Researcher: A tryptophan in a loop marks the binding site on our target, the flagellar secretion chaperone FliS from Micrococcales.

The target sequence is: MSRAANQLAQYNRNAIQSATPTQLLTMLYDRLLLDLHRAEAAQTVGDWTKASEQLLHAQDIVAELQSSLDLTAWSGAEGLFALYAYVNSALINANVNRDIALTHECISHLEPLRATWHEAAGALPSPGAPTPNAGGWNVA

The starting minibinder, 72 residues long, is: NDNANGLSGSQQRKLKAAIKEIKDLAKKIKKADADGDEEAKEEPSEALQEPFESHSKKGSFAERARRVLLGQ

The two are predicted to dock like this:
Amino acid sequence: MSRAANQLAQYNRNAIQSATPTQLLTMLYDRLLLDLHRAEAAQTVGDWTKASEQLLHAQDIVAELQSSLDLTAWSGAEGLFALYAYVNSALINANVNRDIALTHECISHLEPLRATWHEAAGALPSPGAPTPNAGGWNVA
Amino acid sequence: NDNANGLSGSQQRKLKAAIKEIKDLAKKIKKADADGDEEAKEEPSEALQEPFESHSKKGSFAERARRVLLGQ
């Protein structure tokens, strides 16, 4: 039903607009892995147009993560930067060469990070999360 | 030396170290939550953004992330 889909789309836009920086980071990772899983599925059935659309959007997310890293402020940043640089190159090659194995490899590196970020951010509420009045909220 | 076919051993070790650091922050948040100490959650929660919060970059990480998620 298009009315319900429009309401869900507006809800998602409002959640993104009101999300905290930590929630936005987990949303970026969620969307990145969604794009990659969709790309892998499309590659599996030979829908190269769909695969390319998903891989290009995934590349936009990786580029933002890479460009946002502060390589001097945090000891772990070099590891993340190397990963993002590799993933950016690998996704270009996965698209150009129609190489599903590169897409799968990228997922294998990124999924543990996504899970780790969610674990770290799990106490923080989001507008769309199932814990609207969890601890840490001002009750006034 | 480094192989263009994947992450080098050195790069993989640095990535594992980054994951450990994030997990250590998660432990701090979980401990504060279990203790009911809401103020103790704020420092580790803010620290989760430190790798991506450039103090000198144009716009905040939040603004840049929203643009990417909304397709702008």

How do they meet?

Modeller: All structures and outcomes here are computed predictions, with no measurements behind them. The binder's first two helices flank that tryptophan, target Trp74, while its third lies across target Ile16, Leu24 and Leu28. Each step mutates the best binder so far, the working design, and is compared with it.

Researcher: What does lysine 58 to serine do?

Modeller: The score is essentially unchanged. Neither side chain keeps a lasting hold on the target from this binder loop, which probably explains it. Lysine stays.

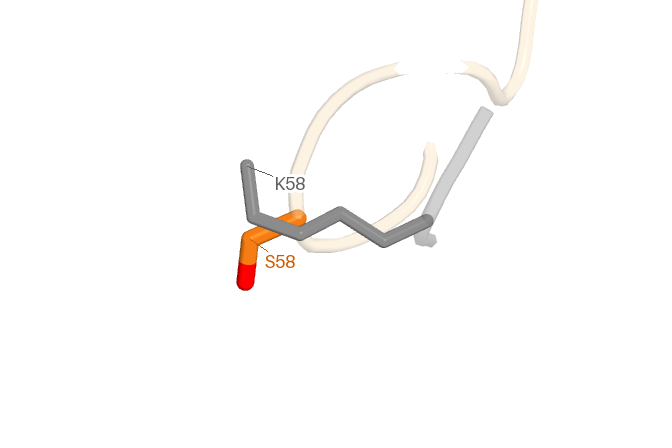
Lysine 58 to serine, with the old side chain gray and the new orange; target residues, blue in the close-ups, are too distant to appear here. Dashes in these pictures mark polar contacts in a single prediction; the text goes by what most predictions agree on, which may be fewer bonds.

Researcher: And phenylalanine 61 to tryptophan?

Modeller: That is inferior by the score and is dropped. In helix 3, the phenylalanine rests against target Pro21, Leu25, Leu28 and Ser68. The variant cannot be placed reliably, so there are no new contacts to explain the loss.

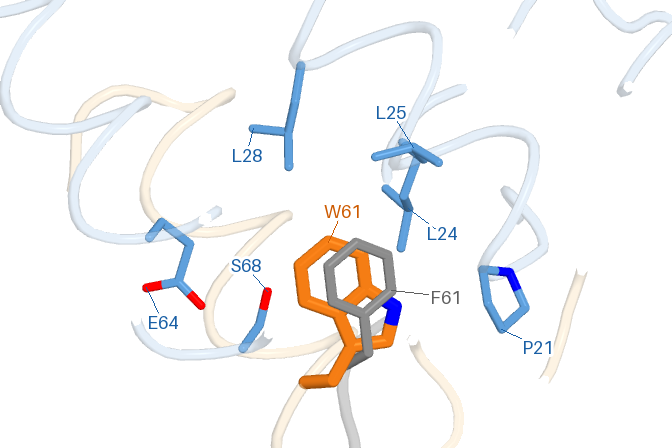
Phenylalanine 61 to tryptophan, beside target Pro21, Leu25, Leu28 and Ser68.

Researcher: What about lysine 14 to arginine, alanine 26 to valine and phenylalanine 61 to tryptophan together?

Modeller: The modelled interface improves greatly, and all three enter the working design. In helix 1, Arg14 keeps the salt bridge to target Glu78, while the larger Val26 reaches target Ala123 as well as Glu119 and Ala120. Binder Trp61 lies against target Leu28 and Ser68. Since tryptophan alone was unfavorable, its effect may depend on its companions, and no single mutation can take the credit.

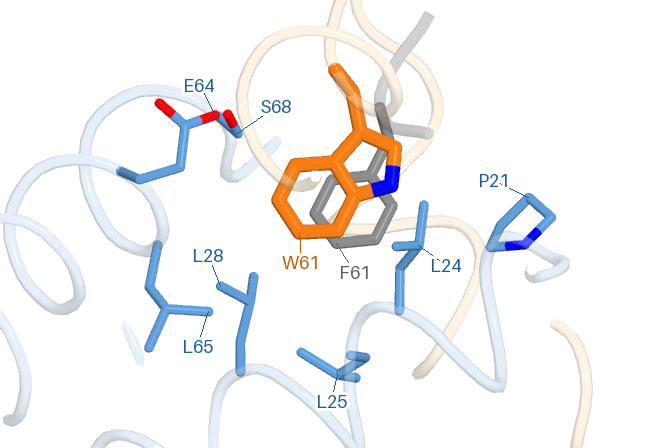
Phenylalanine 61 to tryptophan in the combined variant, with target Leu24, Leu28, Glu64 and Ser68.

Researcher: Phenylalanine 52 to histidine, tryptophan 61 to aspartate and leucine 69 to valine?

Modeller: Far inferior by the score, so none is kept. Phe52, in helix 2, normally sits among target Leu25, Trp117 and Leu124, while binder Trp61 and Leu69 cover target Leu28. No dependable binding arrangement emerges for the variant. Polar, charged or shorter replacements probably suit these greasy surfaces poorly.

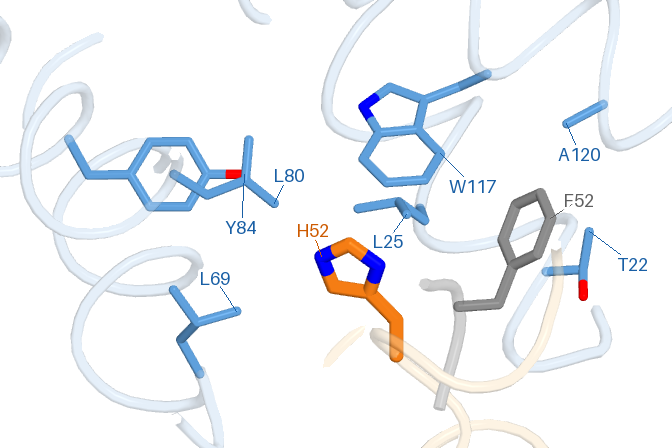
Phenylalanine 52 to histidine, laid onto the earlier pose near target Thr22, Leu25 and Trp117.

Researcher: How do isoleucine 19 to methionine, glutamate 21 to threonine and arginine 64 to threonine fare?

Modeller: The modelled interface deteriorates sharply, and the working design stands. In helix 1, Met19 extends from target Leu113 to Pro112 and Thr116, but Thr21 loses glutamate's packing and hydrogen bond with target Trp74. In helix 3, neutral Thr64 touches target Glu64 without arginine's salt bridge. The bridge to target Glu78 also goes, so polar losses may outweigh the added packing.

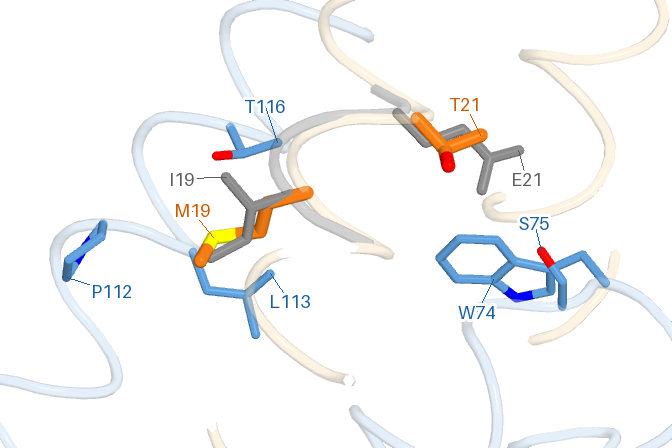
Isoleucine 19 to methionine and glutamate 21 to threonine, with target Trp74, Pro112, Leu113 and Thr116.

Researcher: Glycine 6 to glutamine, valine 26 to leucine and serine 45 to phenylalanine?

Modeller: By the score, this set is much inferior, and it is discarded. Binder Gly6, in a loop, only grazes target Tyr86, as Ser45 in helix 2 does target Leu124; binder Val26 already meets target Ala120 and Ala123. Every replacement adds bulk, so crowding is possible, but the variant's placement is too uncertain to tell.

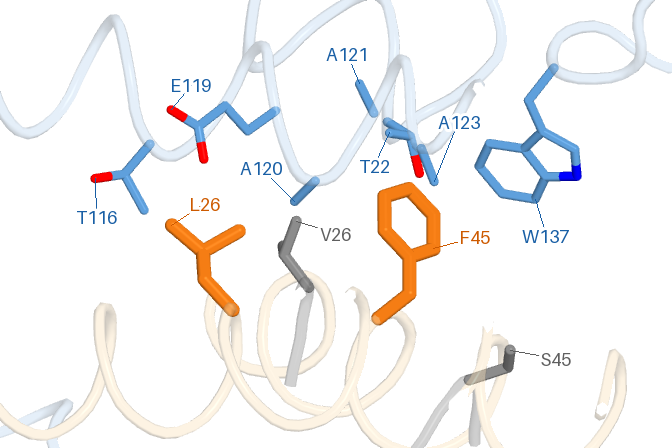
Valine 26 to leucine and serine 45 to phenylalanine, near target Glu119, Ala120 and Ala123.

Researcher: What follows from glutamine 49 to arginine, phenylalanine 52 to isoleucine and alanine 65 to arginine?

Modeller: The modelled interface deteriorates, so these are left behind. Binder Arg49 still touches target Leu124. Binder Ile52 gains target Pro21 but loses the ring's reach to Ala120, Ala121 and Leu124. In helix 3, Arg65 trades contact with target Leu24 for a salt bridge to Glu64, which may not repay the lost nonpolar packing.

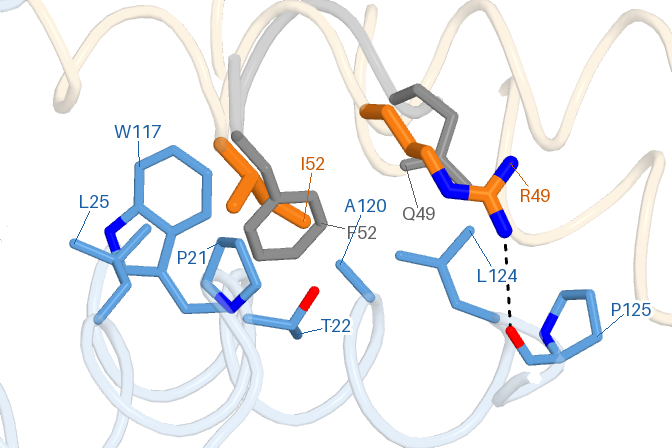
Phenylalanine 52 to isoleucine and glutamine 49 to arginine, with target Pro21, Trp117 and Leu124.

Researcher: Lysine 23 to tryptophan, glutamate 50 to tyrosine and leucine 70 to tyrosine?

Modeller: The result is far inferior by the score and is not retained. In the working design, Lys23 pairs with target Glu119, Glu50 touches target Trp74, and Leu70 meets target Arg13 and Ile16. An added aromatic on each helix may be hard to accommodate, and one charge pair becomes impossible, but without a trustworthy pose the cause stays open.

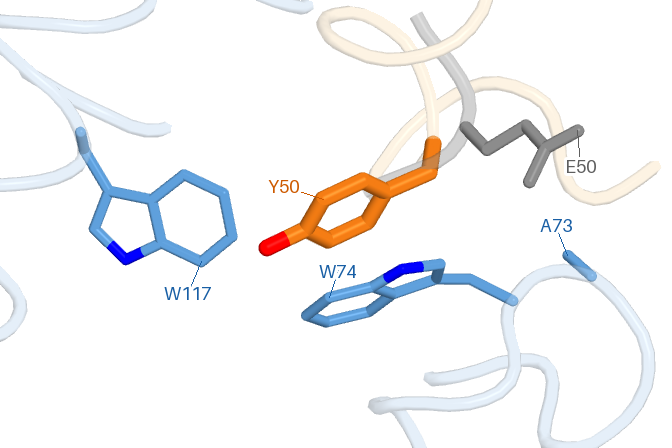
Glutamate 50 to tyrosine, laid onto the earlier pose beside target Ala73, Trp74 and Trp117.

Researcher: And glutamine 11 to valine alone?

Modeller: The modelled interface deteriorates severely, so glutamine stays. This helix 1 position moves from target Ala82 to Leu83 and Tyr86. Binder Leu7 loses target Leu83, and both the salt bridge to target Glu78 and the hydrogen bond to target Trp74 disappear. Valine, branched close to the backbone, may seat the helix differently.

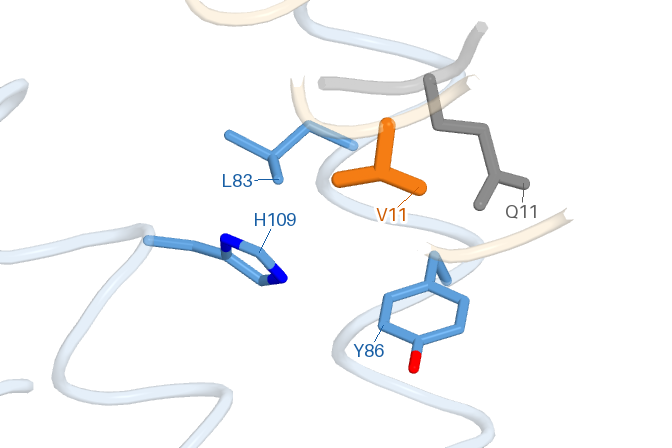
Glutamine 11 to valine, with the old binder laid onto the new pose near target Leu83, Tyr86 and His109.

Researcher: Glutamate 50 to leucine, histidine 55 to valine and arginine 66 to asparagine?

Modeller: Inferior by the score, and none carries forward. Binder Leu50 preserves contact with target Trp74. Val55, in helix 2, keeps target Leu25 but loses Leu69, Trp117 and histidine's hydrogen bond to Tyr84. In helix 3, Asn66 gives up arginine's hydrogen bonds to the target backbone at Ile16, Gln17 and Ala19. Both replacements seem too short for those jobs.

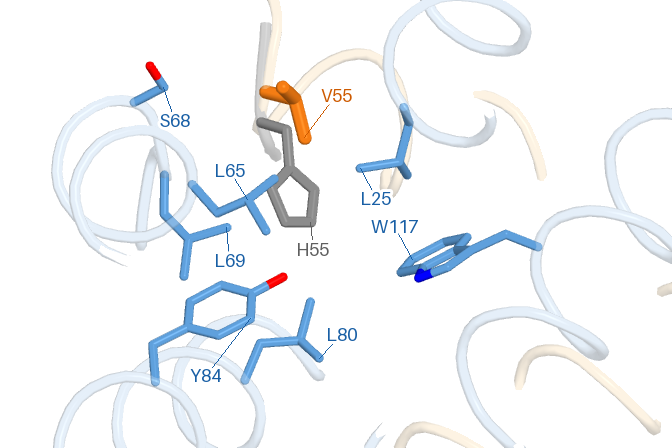
Histidine 55 to valine, among target Leu25, Leu69, Tyr84 and Trp117.

Researcher: What about glutamine 11 to leucine, alanine 18 to leucine and glutamate 50 to tyrosine?

Modeller: They come out about level by the score, leaving the working design in place. Binder Leu11 keeps target Ala82 and adds Gly79. Binder Leu18 and Tyr50 both retain target Trp74, with Leu18 also reaching target Leu80. That packing may offset binder Arg14 losing its salt bridge and Glu21 losing its hold on target Trp74.

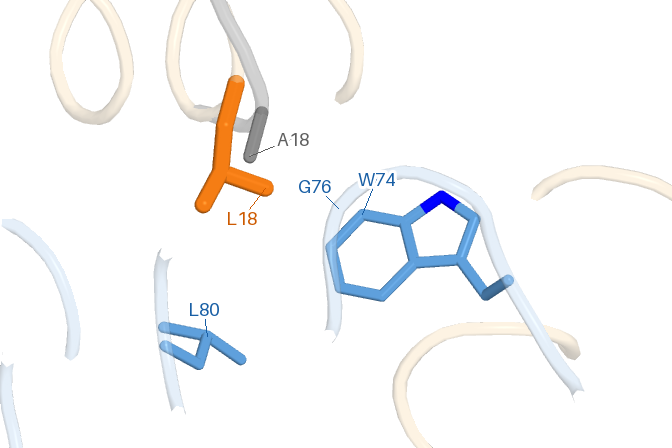
Alanine 18 to leucine, beside target Trp74, Gly76 and Leu80.

Researcher: Glutamine 11 to isoleucine, arginine 14 to alanine and glutamate 53 to glutamine?

Modeller: Here the modelled interface deteriorates greatly, and the set is dropped. The binder shifts, with Ile11 leaving target Ala82 for Leu83, Tyr86 and His109. Binder Ala14 cannot pair with target Glu78, and position 53 in helix 2 remains peripheral. Isoleucine branches like valine, suggesting a shared problem at position 11, though this step does not isolate it.

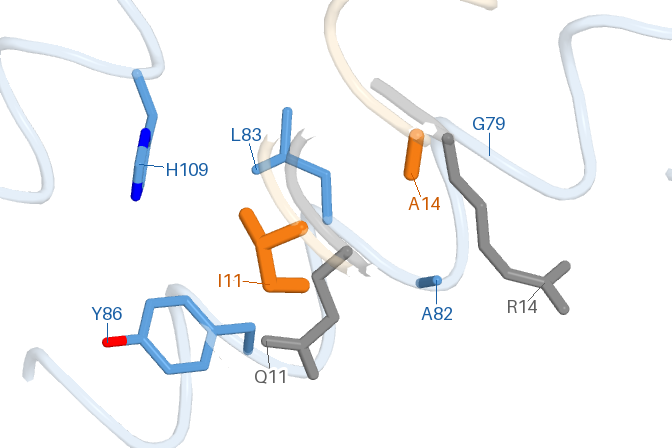
Glutamine 11 to isoleucine and arginine 14 to alanine, with the old binder laid onto the new pose near target Gly79, Leu83 and Tyr86.

Researcher: How does proline 51 to isoleucine fare?

Modeller: It is superior by the score and joins the working design. Both residues touch target Trp74 and Trp117, so new partners at this position do not explain it. Isoleucine may fit those rings more fully or make helix 2 more regular. Nearby, binder His55 exchanges packing against target Trp117 for Leu65 and Tyr84, while binder Glu21 loses its hydrogen bond to target Trp74.

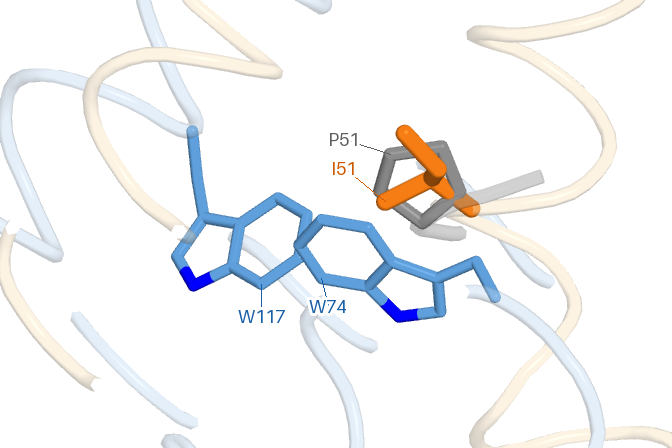
Proline 51 to isoleucine, with target Trp74 and Trp117.

Researcher: Leucine 15 to isoleucine, glutamate 21 to glutamine and valine 26 to alanine?

Modeller: The modelled interface holds steady, and these helix 1 mutations are not adopted. Ile15 keeps target Leu83 and adds Gly79, while binder Ala26 withdraws to slight contact with target Glu119 and Ala120. Binder Gln21 preserves the packing against target Trp74 and the hydrogen bond to Ser75, suggesting that this job needs no negative charge.

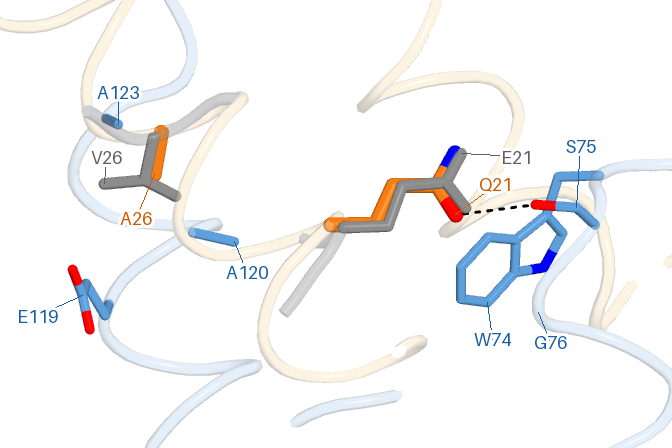
Glutamate 21 to glutamine and valine 26 to alanine, near target Trp74, Ser75, Glu119 and Ala120.

Researcher: Serine 45 to valine, serine 54 to glutamine and valine 68 to leucine?

Modeller: With these the modelled interface improves, and all three are carried forward. In helix 2, Val45 meets target Pro125 where serine merely brushed Leu124. Binder Gln54 keeps the backbone hydrogen bond with target Asp70, adding contact with target Leu69 and a hydrogen bond to Trp74. In helix 3, Leu68 retains target His57, Asp60 and Ile61 and gains Leu28 and Glu64. Larger side chains plausibly fill spare room, though their contributions cannot be separated.

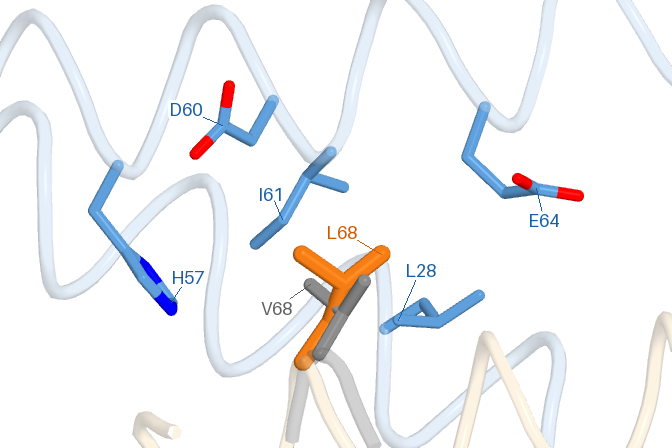
Valine 68 to leucine, among target Leu28, His57, Asp60, Ile61 and Glu64.

Researcher: What of isoleucine 51 to phenylalanine, histidine 55 to leucine and arginine 66 to tyrosine?

Modeller: That variant is far inferior by the score and is set aside. Binder Phe51 still meets both target tryptophans. Binder Leu55 touches target Leu25 instead of Leu65, Ser68 and Leu69, losing a hydrogen bond to Ser68. Binder Tyr66 hydrogen-bonds to target Arg13 but abandons arginine's bonds to the target backbone. Those polar losses are a likely cost.

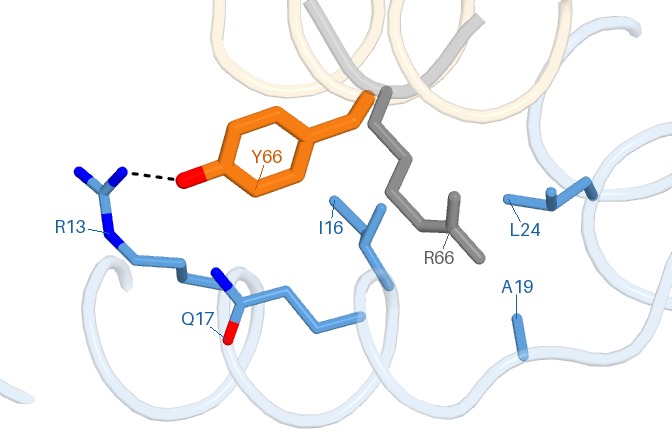
Arginine 66 to tyrosine, beside target Arg13, Ile16, Gln17 and Ala19.

Researcher: Valine 26 to histidine, lysine 58 to threonine and leucine 68 to asparagine?

Modeller: The modelled interface deteriorates, and the working design stays. Binder His26 and Thr58 gain hydrogen bonds to the target backbone at Glu119 and Ser68, respectively. However, His26 loses target Ala123, and binder Asn68 loses target Leu28, Asp60 and Glu64. The new bonds apparently fail to compensate for the lost packing.

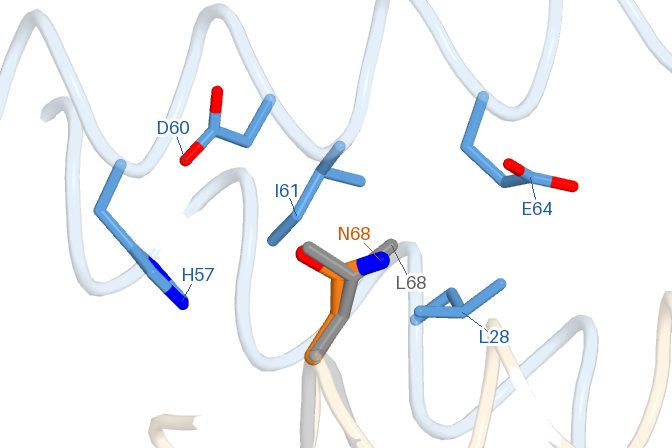
Leucine 68 to asparagine, with target Leu28, His57, Asp60, Ile61 and Glu64.

Researcher: Which design is best overall?

Modeller: It combines lysine 14 to arginine, alanine 26 to valine, serine 45 to valine, proline 51 to isoleucine, serine 54 to glutamine, phenylalanine 61 to tryptophan and valine 68 to leucine. It is far superior to the start by the score, and its interface is predicted with confidence.

Its sequence is: NDNANGLSGSQQRRLKAAIKEIKDLVKKIKKADADGDEEAKEEPVEALQEIFEQHSKKGSWAERARRLLLGQ

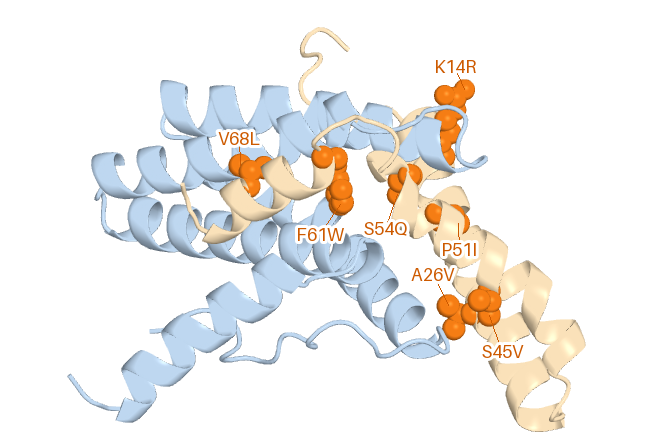
The final complex, with the target pale blue, the binder pale orange and the mutated side chains as orange spheres.

Researcher: So what does this target want from a binder?

Modeller: The predictions favor well-fitted hydrophobic side chains along all three binder helices. Ile22 and Ile51 lie against target Trp74 and Trp117, and the binder's aromatic Phe52 spans target Leu25 to Leu124. Binder Leu68 and Leu69 cover target Leu28, with an aromatic nearby at binder position 61, where tryptophan is favored only in combination. Compact valines at binder positions 26 and 45 suit the edge around target Ala123 and Pro125.

They also favor polar side chains with enough reach. On the binder, these are Arg66 for the target backbone, Arg64 for target Glu64, Arg14 for target Glu78, His55 for target Ser68, Gln54 for target Trp74, and glutamate or glutamine at 21 for target Ser75. Most of these preferences are inferred from contacts and grouped mutations, and the Glu78 bridge can be lost without a net penalty in one combination.

The clearest thing to avoid is valine at binder position 11, with isoleucine also suspect there. More tentatively, the predictions argue against making the hydrophobic core polar, replacing binder His55 and Arg66, or adding several bulky residues around the rim at once.